Engineer: The site on this target, a TlpA family protein disulfide reductase from Saprospirales, mixes aromatic rings with acidic side chains and a few lysines. How does a nanobody cover the greasy parts while satisfying the charges beside them?

The target sequence: MLYRLILSCFLVCFFLNADAKATSCTITVDSIPTFHHFDDMEFAFSLDNDTTYVINFWATWCKPCVEELPFFEKAYRAFENQPVKFIMVSLDFKKQIQSKLIPFLEKRPDMPETWVLLDQDGNSWIPKVDEVWDGAIPVTLFYKGDKRVFVGESFDDYEQLQSIIQSFF

The starting nanobody: QVQLVESGGGLVQAGGSLRLSCAASGSTISSYLIGWYRQAPGKQRDFLAVIIRSGQTIYADSVKGRFTISRDNAKNTAYLQMNSLKVEDTAVYYCAAHEPGNSPEVYWGQGTQVTVSS

A model of the two together, with the target as the first chain:
């Protein structure tokens, strides 16, 4: 059983060079962009181009965050051929990356790109995301150029999320 | 305040490789996030890659696996290794230094032309 799965994963990756998805059998700490200071990720919050950025703040210990993730996974696939970039910023603690976050992500192949933010000085960086944000999660920032929408609560359904993304087109 | 000068652009055949350099002066490159961007005629400037202060790298999806950003602190220089070049990679390439902090600034180089011929 395990021998066949390993060979199939290797053979699929070898024969299907363009299908990097088959090579994601294991997630490592080194494969997740990890930021000890918000200032190091801040460049991604003000890119000036035709892409709509969807930046979600969440954690594995946040029940409403986890409950809405299927909407982001569906949106990630639905918009994959459009200029929409998802960044899922985990606020999981440093001790939880290996024990909680990585196993959680390994079970979710449709999860958009995940970044980890370890900056404990939330009073400094939270207002840089949006001045009305008090630090509660989940929240989602949508932006394209100078146009911004900040949602300080979880989504009720996929259609709500989809409608906001589509408003940037 | 940092000044950036790009070099290494030129004409290359599709499938070929080029290495761009971004030489910094006036400040230590390791104090900045160093990014590479490109702009094709009539298009907006696209993000390609960044190397943050810790040395971690982030890539745009369009160049993952083909482009590699690196930094040599002793030479105060950043690099963009571009492999498996395609005609659609034709653009002016810019390096940028992102100053972190409460009032972040971005310092741009003059750009270097890369032309990929079929």

Analyst: Every statement about binding here comes from a prediction of the interface, and the structures too are computed, not measured. Numbering runs sequentially along each chain, with no antibody scheme.

At the start, the binder's F47 and V50 lie against target F43, while its I52 and I58 cover target F35. Binder L33 and I52 touch target D40, which forms a salt bridge with binder R53. Toward the edges, the binder's Q44 and Q56 hydrogen-bond to target backbone, and its D61 and K64 pair with target K85 and E113. This design is the initial template, the best so far, against which a new design is judged.

Engineer: What happens with V50Y+R53K, both in CDR2?

Analyst: Predicted affinity decreases sharply. The design has no reliable pose, so new contacts cannot be read. Tyrosine may be too bulky where valine meets target F43, and lysine may not reproduce arginine's broad, flat pairing with target D40. Either could be responsible.

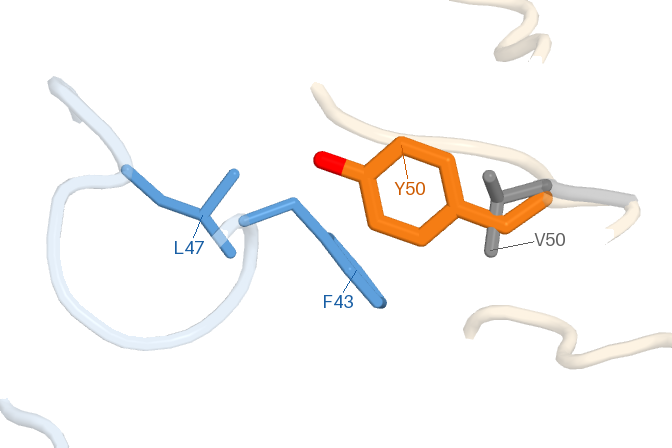
V50Y beside target F43 and L47, with the old side chain in gray, the new one in orange and target residues in blue. In every panel, a dashed line is a polar contact in that particular model; only those that persist from model to model count as bonds in the text.

Engineer: And T57P, also in CDR2?

Analyst: Computed binding goes up, and this design becomes the template. Neither threonine nor proline makes lasting contact with the target. Neighbouring binder Q56 stops packing against target T34 but keeps its hydrogen bond to that backbone. The contacts don't explain the gain, though proline might stiffen the segment carrying Q56 and I58.

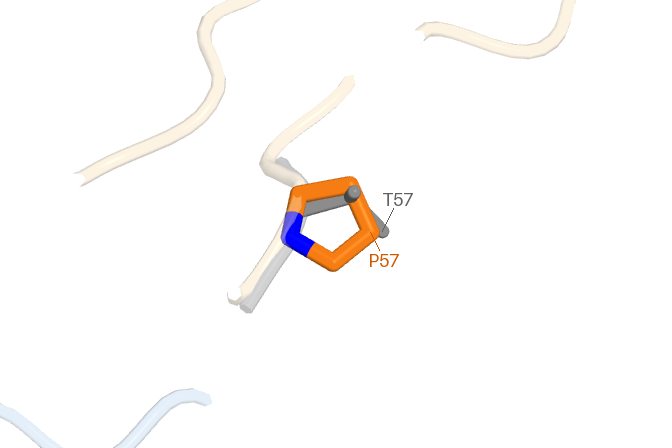
Close-up of T57P, with no target residue near enough to draw.

Engineer: What does E105D do in CDR3?

Analyst: It is predicted to be advantageous, so it joins T57P in the template. The side chain keeps its negative charge and becomes one carbon shorter. Neither version consistently touches the target, which leaves the reason unclear.

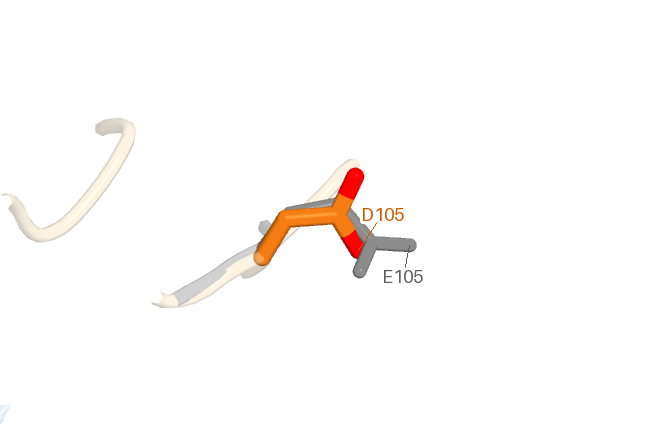
Close-up of E105D, with no target residue within drawing range.

Engineer: How does S54D in CDR2 fare?

Analyst: It scores far below the template. The serine has no stable contact to lose, yet with aspartate the complex cannot be modelled with confidence. One possibility is that a negative charge next to binder R53 disturbs its pairing with target D40, or is repelled by this acidic surface.

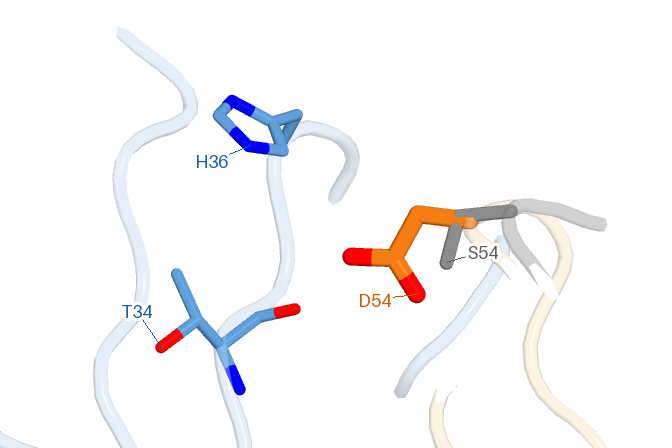
S54D shown with target T34 and H36.

Engineer: What about I52L+Q56S, a pair in the same loop?

Analyst: Predicted binding is much weaker, and no dependable pose emerges. In the template, binder I52 sits against target F35 and D40, while binder Q56 rests on target P33 and hydrogen-bonds to the T34 backbone. Leucine branches at a different carbon and serine has much less reach, so both could spoil the fit. This design cannot separate them.

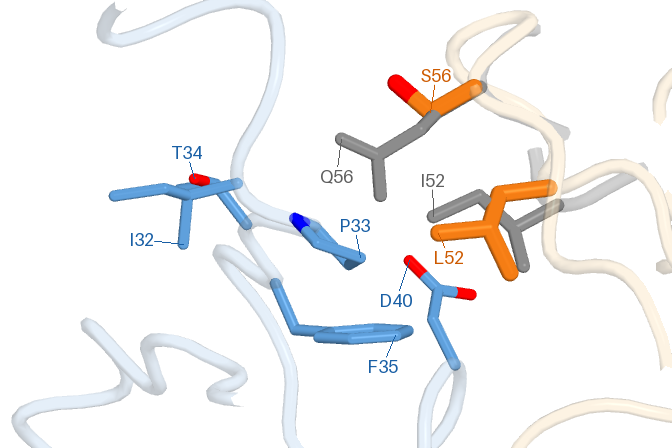
I52L+Q56S with target I32, P33, T34, F35 and D40.

Engineer: Take L33I+R53Q, spanning CDR1 and CDR2.

Analyst: Computed binding goes down steeply. Binder L33 lies across target D40 and F43 in the template, and isoleucine would move its branch closer to the backbone. Glutamine at 53 can donate hydrogen bonds but has no charge for a salt bridge with D40. With the pose uncertain and both mutations present, these remain candidate explanations.

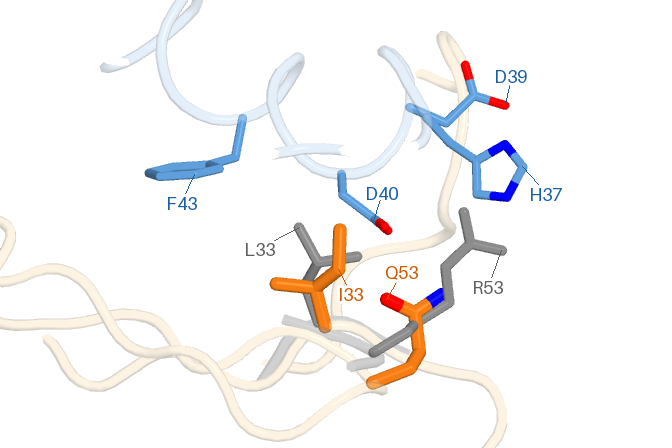
L33I+R53Q near target H37, D39, D40 and F43.

Engineer: Where does V50I+N102E, in CDR2 and CDR3, land?

Analyst: Far below the template in predicted affinity. Isoleucine still touches target F43, but binder H98 loses its contact with that ring, perhaps because the extra carbon alters the packing around it. Binder N102 hydrogen-bonds to target K128, and although glutamate could in principle pair with that lysine, it finds no steady partner. The loss cannot be assigned to one mutation.

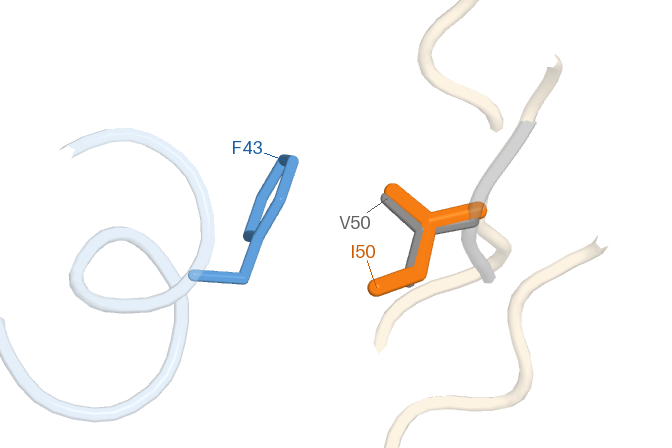
V50I next to target F43.

Engineer: What is the effect of E99S in CDR3?

Analyst: The mutation is predicted to be damaging. Neither glutamate nor serine holds a contact with the target, but adjacent binder H98 again comes away from target F43. The glutamate may help shape the loop so that the histidine reaches the ring.

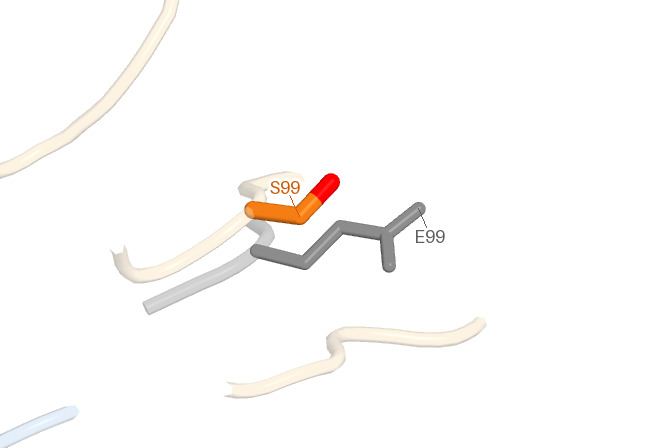
Close-up of E99S, with no target residue close enough to appear.

Engineer: And S103A+P104R, further along that loop?

Analyst: Predicted affinity increases, and both mutations enter the template alongside T57P and E105D. Binder A103 now packs against target E42, where serine had no regular contact. R104, like the proline before it, makes no persistent contact, although removing proline may free the loop and a positive charge may suit the acidic surface. Neither mutation can be credited alone. The hydrogen bond from binder N102 to target K128 disappears, so it seems dispensable here.

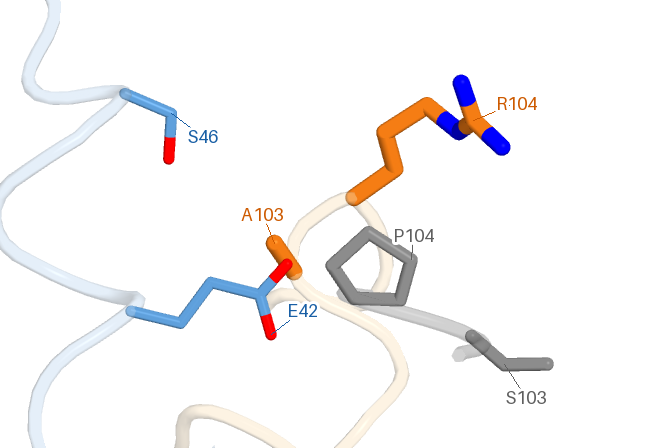
S103A+P104R with target E42 and S46.

Engineer: How does L33W+R53H, in CDR1 and CDR2, compare?

Analyst: It is predicted to be severely damaging, and the binder's placement becomes uncertain. Tryptophan needs far more room than leucine occupies against target D40 and F43. Histidine is shorter than arginine and mostly neutral, so it is probably a poor partner for D40. Their separate contributions are unknown.

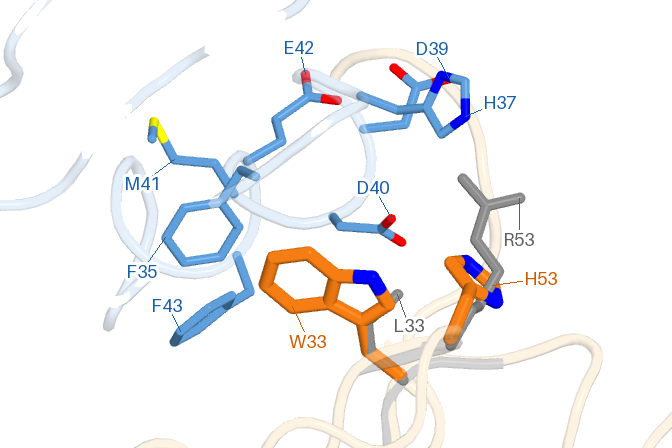
L33W+R53H among target F35, H37, D39, D40 and F43.

Engineer: What does Q56S do by itself?

Analyst: Computed binding drops a long way. Glutamine packs against target P33 and hydrogen-bonds to the backbone of target T34, while serine keeps neither contact. Being polar is apparently not enough without the length to reach. This mutation could account for much of the loss with I52L+Q56S, so the effect of I52L stays open.

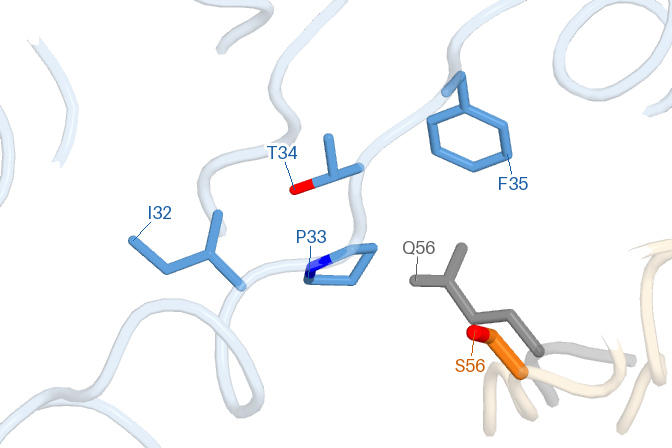
Q56S facing target I32, P33, T34 and F35.

Engineer: What about G101K in CDR3?

Analyst: Predicted binding is weaker. The glycine only grazes target D39, E42 and K128, and lysine merely brushes D39, with no salt bridge despite the nearby acids. The loop may need glycine's flexibility, or target K128 may repel the added charge.

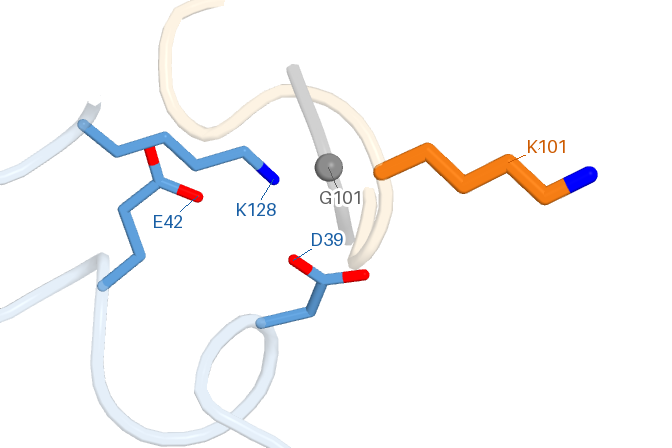
G101K with target D39, E42 and K128.

Engineer: How does V50A turn out?

Analyst: Predicted affinity decreases greatly. Alanine still meets target F43, but offers less hydrophobic surface, and binder L33 loses its contact with target D40. Since the designs with isoleucine and tyrosine also do badly, a close size requirement is plausible, though only alanine appears without a second mutation.

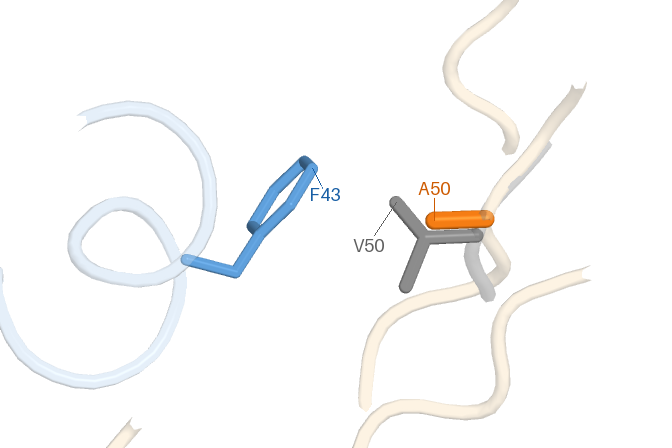
V50A beside target F43.

Engineer: And I52R in CDR2?

Analyst: The design scores far below the template and lacks a trustworthy pose. Arginine might seem a good match for target D40, but the isoleucine also covers the ring of target F35. A long, charged side chain probably replaces that compact packing poorly, and it could crowd binder R53.

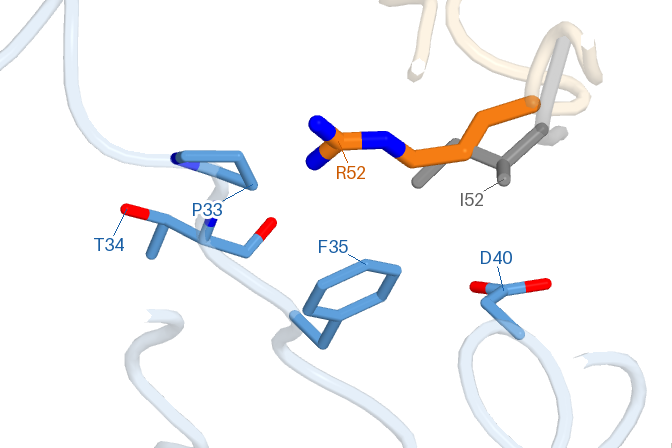
I52R with target P33, T34, F35 and D40.

Engineer: What comes of R53K+P100M, in CDR2 and CDR3?

Analyst: Computed binding goes down heavily, with no convincing pose. Binder P100 makes only a glancing contact with target D39, but methionine would remove its restraint on the loop. Lysine keeps the charge at 53 without arginine's geometry for pairing with target D40. Every design replacing R53 loses a reliable pose, which suggests arginine matters, but each carries another mutation too.

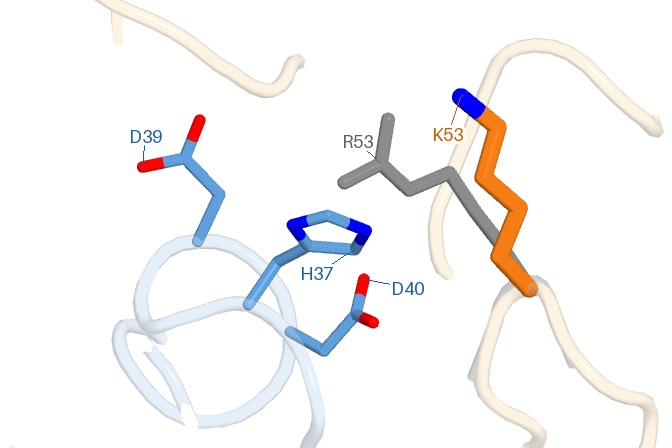
R53K near target H37, D39 and D40.

Engineer: What does I58M do in CDR2?

Analyst: Predicted binding is far weaker. Isoleucine fits among target P33, F35, F43 and W115, whereas methionine keeps the others but loses F43. Both are hydrophobic, so shape is the likely difference: a branched side chain seems to fill this aromatic cluster better than a flexible, unbranched one.

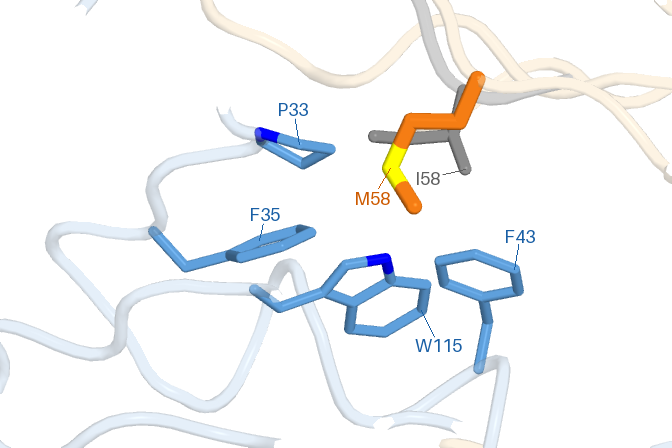
I58M among target P33, F35, F43 and W115.

Engineer: Which design is best overall?

Analyst: The one carrying T57P+S103A+P104R+E105D. Its predicted binding is far stronger than that of the start, and its interface is modelled with confidence. Of the mutated residues, only A103 consistently touches the target.

Its sequence: QVQLVESGGGLVQAGGSLRLSCAASGSTISSYLIGWYRQAPGKQRDFLAVIIRSGQPIYADSVKGRFTISRDNAKNTAYLQMNSLKVEDTAVYYCAAHEPGNARDVYWGQGTQVTVSS

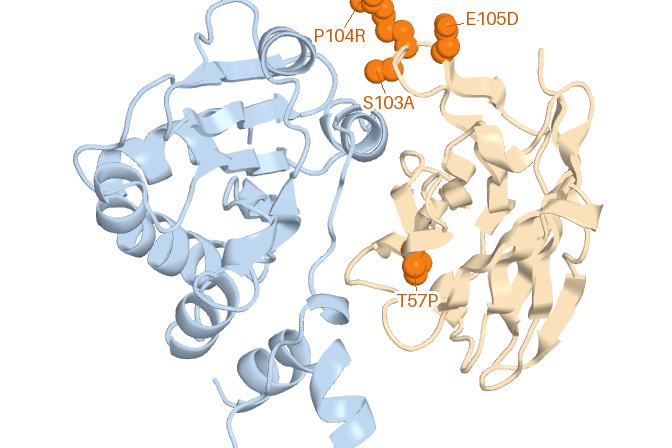
The whole final complex, with the target in pale blue, the binder in pale orange and the side chains that differ from the start as orange spheres.

Engineer: So what does this target want from a binder?

Analyst: The predictions favor closely fitted hydrophobic side chains over target F35 and F43. On the binder, that means valine at 50 and isoleucine at 52 and 58, supported by L33, F47 and H98. They favor glutamine at 56 to reach the target's T34 backbone and, less certainly, arginine at 53 for target D40. The binder's framework contacts through Y37, Q44, D61 and K64 are present in the best design, but no mutation tests them.

The predicted gains lie around that core, with proline at 57, aspartate at 105 and the pair A103 and R104. The predictions argue against resizing or reshaping the core side chains, shortening Q56, replacing E99 with serine, or adding an acid at 54. They also disfavor a positive charge at 52 or 101, even with target acids close by.